Client: The target is a TfoX family protein from Neisseriales: MSRDNGFKEYILNDVLVHLGNIRARAMFSGYGIYWHDAFVALIAEGELYAKANADLKVKYSALGCHPFSYAKSDGKITEMNYMSVDEASLEDPRMIKARFEEALDVALQAPKKPSRKINKKPKLK

The starting minibinder is: SMTEEELIERLIEEAKKIAKKSGKERQAVNFAVDAAYALLKTGQTPDQVYDETIQILIAFAAQ

Co-folded model of the target and the binder:
């Protein structure tokens, strides 16, 4: 039984209730969170982590937040580009929306696409 | 730089490996494919999508 199930319900039903177009998908003991069909956050170990670029990681580290990370087989810690969300933001609908808008903005800042699209849609078979 | 078709094939293979000990291969494949399509829609390259999706799976499996 995932220990994050009750926390996931709190996040989806209380914290994020005012954001439209939120979806969650369970995997192992965690959850991936989509907003406006973009992958923007995850739930692991009883915490919510929002997608963050290098600048946002510096900003939120200074505020006492921490990156989502895991230990590799050699014991080295690998930091991912997701930063924990502070309690004040979880309790304030305006702050959590702003935090998710930052995460969405990070997702949308992917490398510039070629100036001319080629027909390269994925094939699911 | 891989194609989107190569991305999906490689994600399926690697998700199965990551989930083998847990017996959750089908769930891991479904998660990886769904995440990959979302990341592609926001304009990330197939190589970036592969790296991010696989790291998420590894991190969740290590919990």
């Amino acid at each position: 039984m995932s220990r994050d199930n009750g926390f996931k319900e709190y996040i989806l039903n209380d914290v994020l209730v005012h954001l439209g177009n939120i979806r969650a998908r369970a995997m192992f003991s965690g959850y991936g969170i989509y907003w406006h069909d973009a992958f923007v956050a995850l739930i692991a170990e009883g915490e919510l982590y929002a997608k963050a670029n290098a600048d946002l990681k510096v900003k939120y580290s200074a505020l006492g937040c921490h990156p989502f990370s895991y230990a590799k087989s050699d014991g080295k810690i690998t930091e991912m580009n997701y930063m924990s969300v502070d309690e004040a933001s979880l309790e304030d609908p305006r702050m959590i929306k702003a935090r998710f808008e930052e995460a969405l903005d990070v997702a949308l800042q992917a490398p510039k696409k070629p100036s001319r699209k080629i027909n390269k849609k994925p094939k699911l078979k | 730089s891989m194609t989107e078709e190569e991305l999906i094939e490689r994600l399926i293979e690697e998700a199965k490996k990551i989930a083998k000990k847990s017996g959750k291969e089908r769930q891991a494949v479904n998660f990886a494919v769904d995440a990959a399509y979302a990341l592609l829609k926001t304009g990330q390259t197939p190589d970036q999508v592969y790296d991010e999706t696989i790291q998420i799976l590894i991190a969740f499996a290590a919990q």

Consultant: All structures and binding outcomes here come from computational prediction, with nothing measured in an assay.

Client: What does A38S+F60M do to the binder?

Consultant: It ranks lower than the start. In helix 2, S38 keeps alanine's contact with target Y34 and adds hydrogen bonds to the backbone of target D37 and F39. In helix 3, M60 stays against target M27, F28, G30 and F68, but exchanges Y31 and L42 for A44. Either swap could be responsible, and neither is kept.

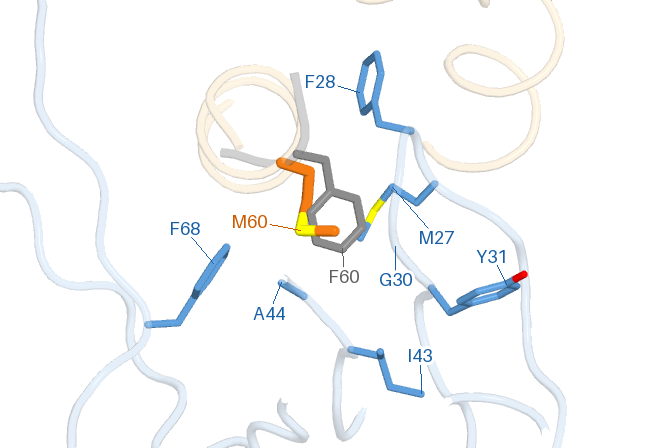
F60M is shown near target M27, F28 and F68, with the old side chain gray, the new one orange and target residues blue. Dashes in these pictures mark polar contacts in a single prediction; the description keeps to bonds found in a majority of the models.

Client: What about E5D+E52W?

Consultant: Predicted binding is reduced. Position 5, in helix 1, makes no lasting target contact in either form. E52, in helix 3, forms a salt bridge with target K51 and a hydrogen bond with Y82, whereas tryptophan only grazes the target's K51 and A110. Losing those polar partners is the likelier cause.

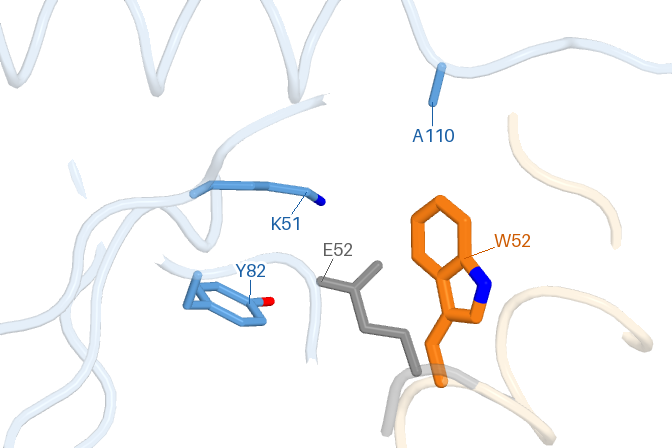
E52W is shown with target K51, Y82 and A110.

Client: And A19E+A59R?

Consultant: The calculation strongly disfavors it. R59, in helix 3, keeps its contacts with target F68 and Y70, adding a salt bridge to E45 and a hydrogen bond to the S69 backbone. In helix 1, however, E19 loses alanine's contact with target F28. Either charge may be poorly suited to its aromatic surroundings.

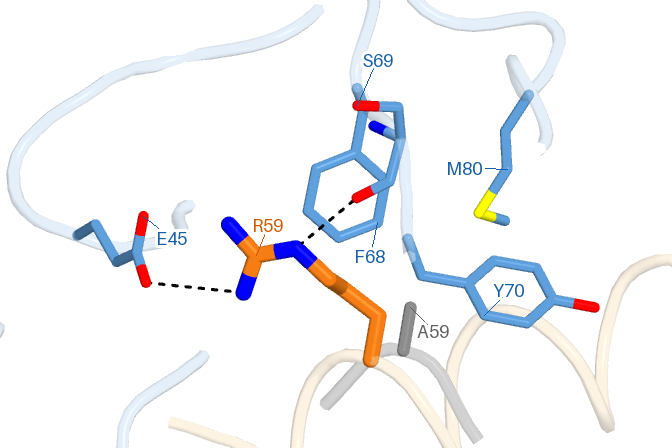
A59R is shown with target E45, F68, S69 and Y70.

Client: How does A38S fare alone?

Consultant: It ranks lower, so the start remains the running best. Serine again bonds to the backbone of target D37 and F39, while binder I18 loses target F28 and binder F31 loses target G32. The new bonds may not repay that lost packing.

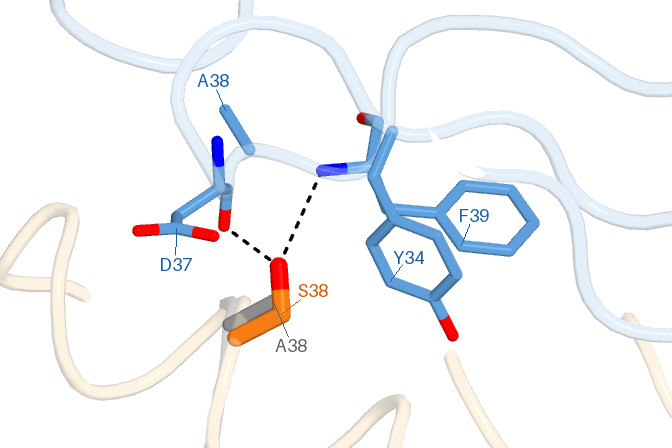
A38S is shown with target Y34, D37 and F39.

Client: What happens with A59I+F60V?

Consultant: It is expected to be a much weaker binder. I59 gives up target Y70 and reaches L42, M80 and Y82. V60 gains backbone hydrogen bonds with target S29 and G30 but loses Y31, L42 and F68. Valine may be too short here, and adjacent beta-branched residues can also strain a helix.

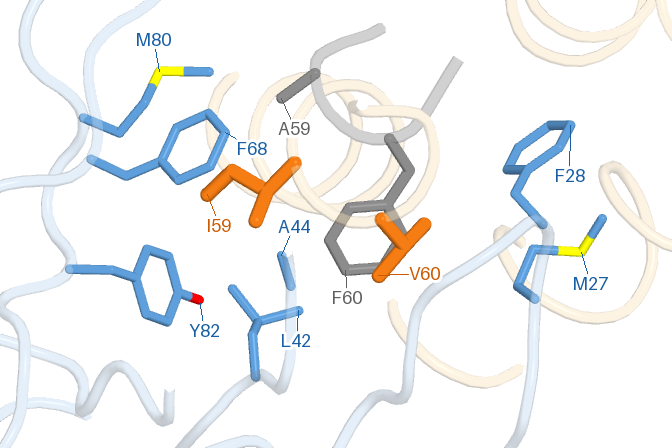
A59I+F60V is shown with target M27, F28, L42, F68 and Y82.

Client: How about F31A+L39F?

Consultant: Predicted binding is improved, making this the running best. Both swaps lie in helix 2. A31 still touches target R25 and M27 but releases G32 and F39. Binder F39 now rests against target F39, which leucine only brushed. Moving the aromatic ring along the helix may give a better fit, though the swaps cannot be credited separately.

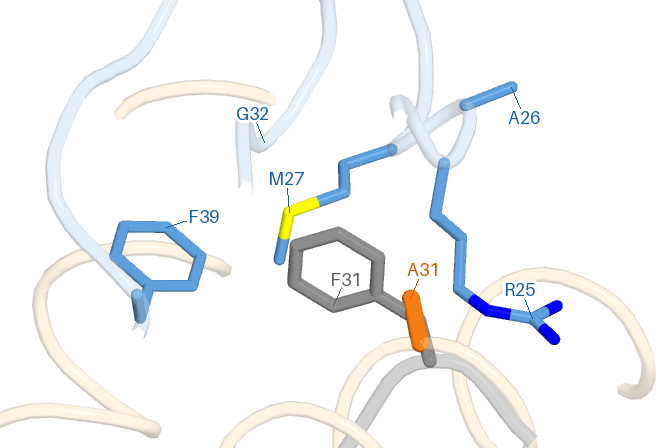
F31A is shown with target R25, M27, G32 and F39.

Client: What does A31F+A35W do on that background?

Consultant: It ranks far lower. F31 touches target R25 and M27, just as alanine does. W35, also in helix 2, adds target M27 to its Y34 and F39 contacts, but binder I56 loses M27. With binder F39 already nearby, the extra rings may crowd the interface.

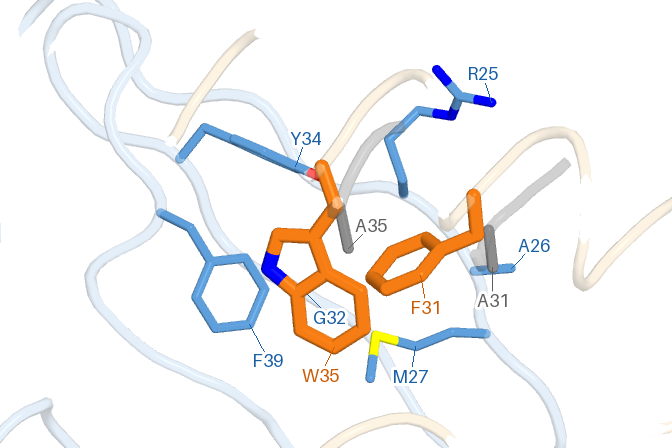
A31F+A35W is shown with target R25, M27, Y34 and F39.

Client: And N30E?

Consultant: Predicted binding is essentially unchanged. This helix 2 position goes from grazing target R25 to forming a salt bridge with it. The attraction may be offset by the cost of removing water from the charges. The swap is not kept.

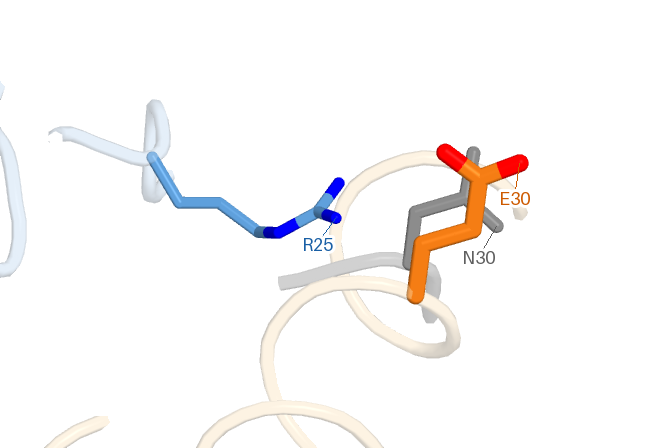
N30E is shown with target R25.

Client: What about A28D+A38L?

Consultant: It is predicted to bind much more weakly. D28, in helix 2, stays against target F28 and gains a salt bridge with R3, while L38 touches target Y34 as alanine does. Binder A31 loses target R25, and binder A35 loses target F39. A charge beside a ring or extra bulk at 38 could be displacing the helix.

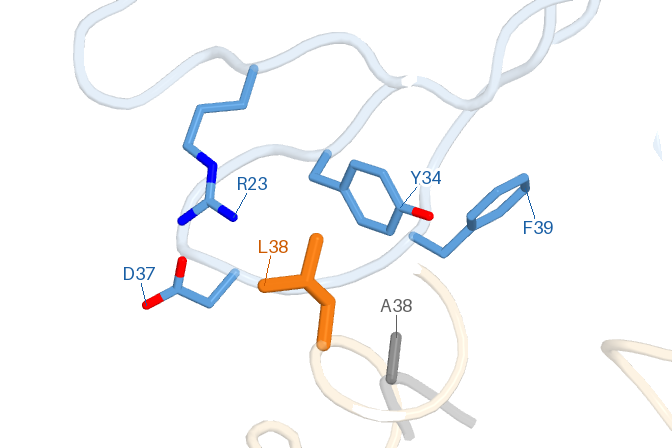
A38L is shown with target R23, Y34, D37 and F39.

Client: How does F39M+L57R compare?

Consultant: Predicted binding is sharply reduced. M39 still meets target F39, and R57, in helix 3, still meets target F28. However, binder A19, K24 and Q27 all lose their contacts with that F28. Arginine may disturb the largely nonpolar cluster there, although removing the ring at 39 could also matter.

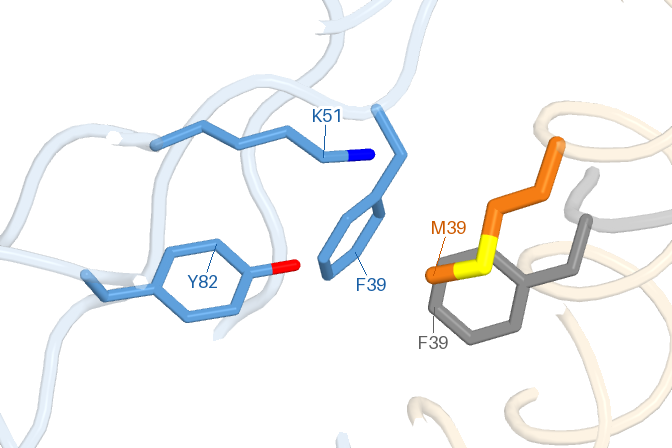
F39M is shown with target F39, K51 and Y82.

Client: And N30F?

Consultant: It ranks about level with the running best and is not kept. Like asparagine, phenylalanine only skims target R25, suggesting a tolerant position at the edge of the interface.

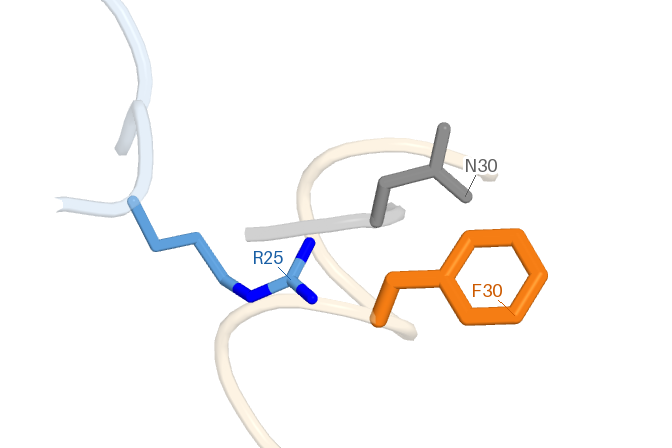
N30F is shown with target R25.

Client: What happens with K41Y+A59E?

Consultant: It ranks far lower, and the prediction finds no reliable placement for the binder, so the new contacts are unknown. In the running best, K41 in helix 2 pairs with target D37, and A59 lies against target F68 and Y70. Removing that salt bridge or placing an acid against those rings could each be costly.

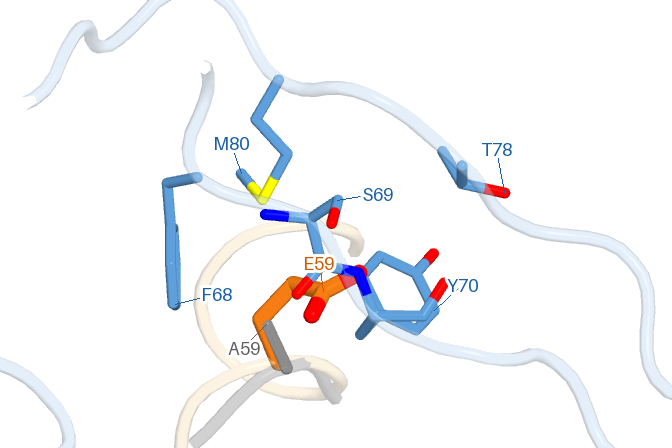
A59E is overlaid on the earlier design's pose, with target F68, Y70 and M80.

Client: What about A31V+Q55M?

Consultant: The calculation disfavors it by a wide margin. V31 keeps target M27 but loses R25, while M55, in helix 3, touches target M80 as glutamine does. Binder I18 and Q27 lose contacts with target F28, and binder A35 loses target F39. Branched valine may fit poorly where alanine sits, but the swaps are not separated.

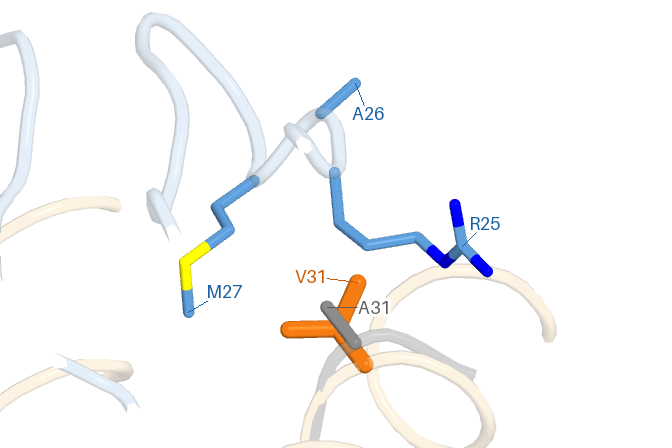
A31V is shown with target R25, A26 and M27.

Client: And N30E+A38S?

Consultant: This design is predicted to bind more tightly and becomes the running best. E30 forms its salt bridge with target R25, and S38 bonds to the backbone of target D37 and F39. Binder D34 also gains contact with target Y34. N30E alone is neutral on this background, while A38S alone is disfavored on the starting one. Serine's value therefore seems to depend on E30, the earlier F31A+L39F, or both.

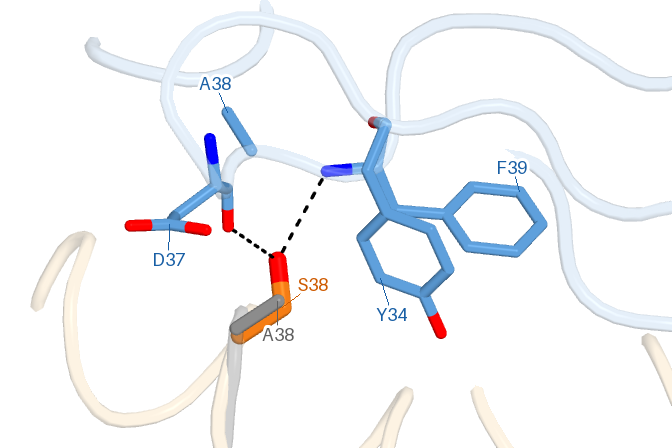
A38S is shown with target Y34, D37 and F39.

Client: What does K24E do?

Consultant: The ranking hardly moves, so K24 stays. Either side chain at this loop position lies against target F28, which suggests that the contact relies on the aliphatic stem more than on the charge.

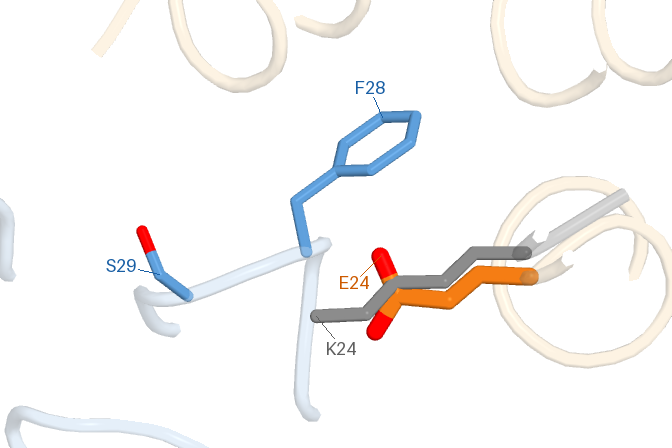
K24E is shown with target F28 and S29.

Client: How does F60M fare on its own?

Consultant: The calculation favors it, and it joins the running best. Methionine keeps target M27, G30 and L42, gives up F28, and gains A44 and F68. Binder K24 also gains a hydrogen bond to the backbone of target F28. A flexible nonpolar chain may follow this pocket better than a rigid ring. The earlier loss with A38S+F60M could reflect the serine, which is also disfavored alone on that background.

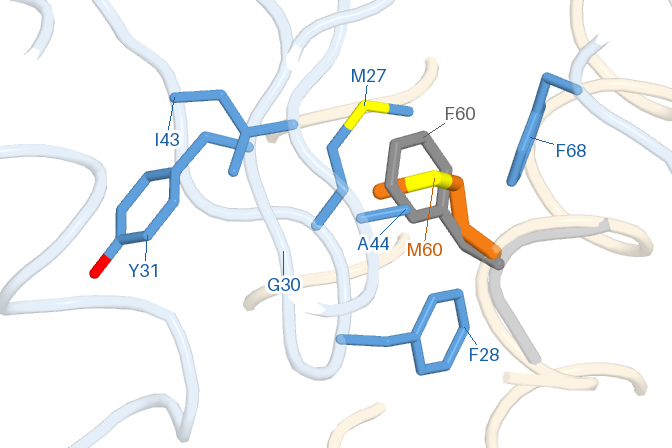
F60M is shown with target M27, G30, A44 and F68.

Client: And I56L?

Consultant: Predicted binding stays about the same, and I56 is retained. Leucine at this helix 3 position keeps target M27 and F39 but loses Y82, while binder L57 picks up target M27. Either isomer appears to cover this nonpolar patch adequately.

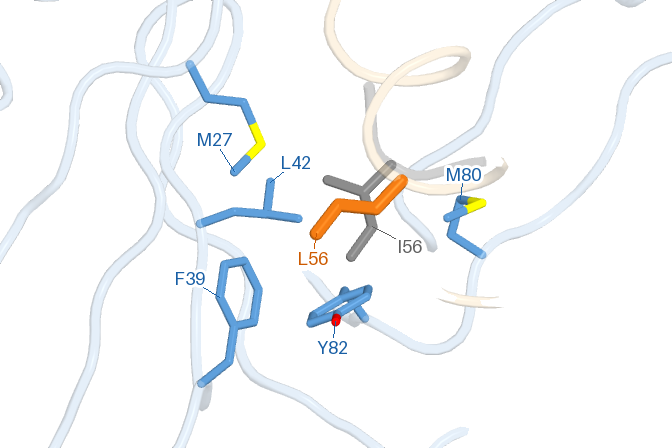
I56L is shown with target M27, F39 and Y82.

Client: What about M60W?

Consultant: It is expected to be a far weaker binder. Tryptophan reaches target F28, Y31, G32 and F39 and bonds to the I43 backbone, but leaves A44 and F68. Binder Q27 and I56 lose target M27, and binder K24 loses its bond to the target's F28 backbone. The large ring probably takes up room at its neighbors' expense.

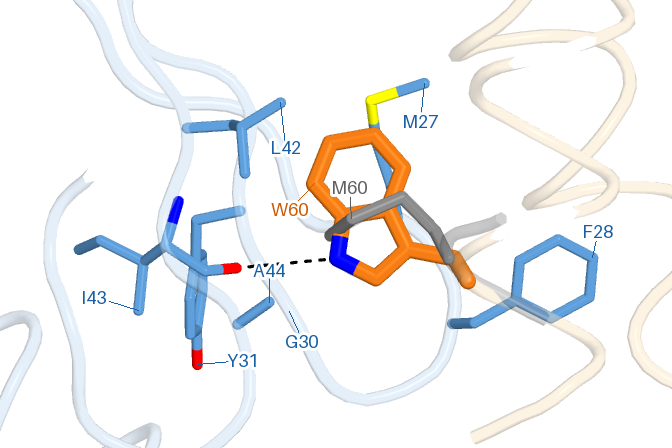
M60W is shown with target M27, F28, Y31, L42 and I43.

Client: And A28L+Q44Y?

Consultant: It ranks lower than the running best. Loop residue Y44 forms a hydrogen bond with target K51 and rests on P111, which glutamine only grazes. L28 keeps target F28, but binder A19 and L57 lose it. Leucine may push them away, though neither swap is isolated.

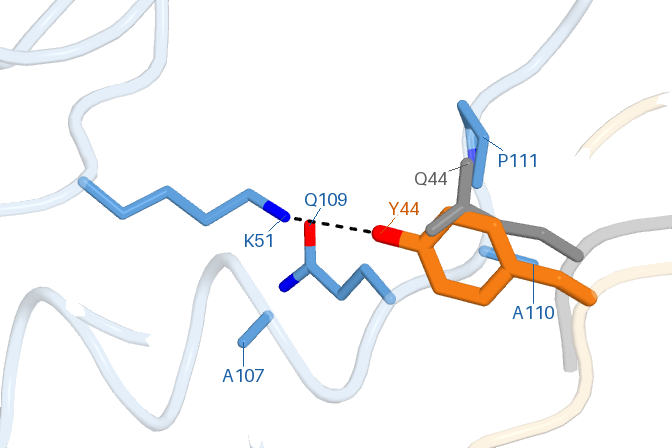
Q44Y is shown with target K51, A110 and P111.

Client: Which design is best overall?

Consultant: The one carrying N30E+F31A+A38S+L39F+F60M. It ranks far higher than the start, and its interface is predicted with confidence. Its sequence is: SMTEEELIERLIEEAKKIAKKSGKERQAVEAAVDAAYSFLKTGQTPDQVYDETIQILIAMAAQ

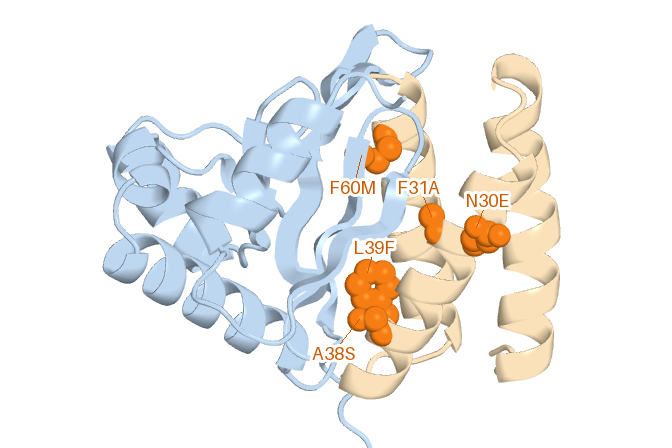
The final complex is shown with the target pale blue, the binder pale orange and the side chains that differ from the start as orange spheres.

Client: What does this target want from a binder?

Consultant: The predictions favor a closely fitted, mostly nonpolar interface. Binder I18, A19, A28 and L57 surround target F28. Binder F39 supplies a ring against target F39, and isoleucine or leucine at 56 covers target M27 and F39. Position 60 does best with flexible methionine, reaching target L42, A44 and F68. Small alanines remain at 31, 35 and 59. Designs enlarging them rank far lower, though always with a second swap present.

Around that core, the favored design has acids facing the target's basic residues: binder E30 to R25, D34 to R23 and R25, and E52 to K51. Binder S38 offers a hydroxyl to the target backbone, but is favored only alongside other swaps. Positions 24 and 30 tolerate change.

The predictions argue against tryptophan at 60 and, less directly, against losing the acid at 52 or adding charges at 19, 28, 57 or 59, beside the target's aromatic rings. A new hydrogen bond or salt bridge is no guarantee of tighter predicted binding, especially when neighboring residues lose their packing.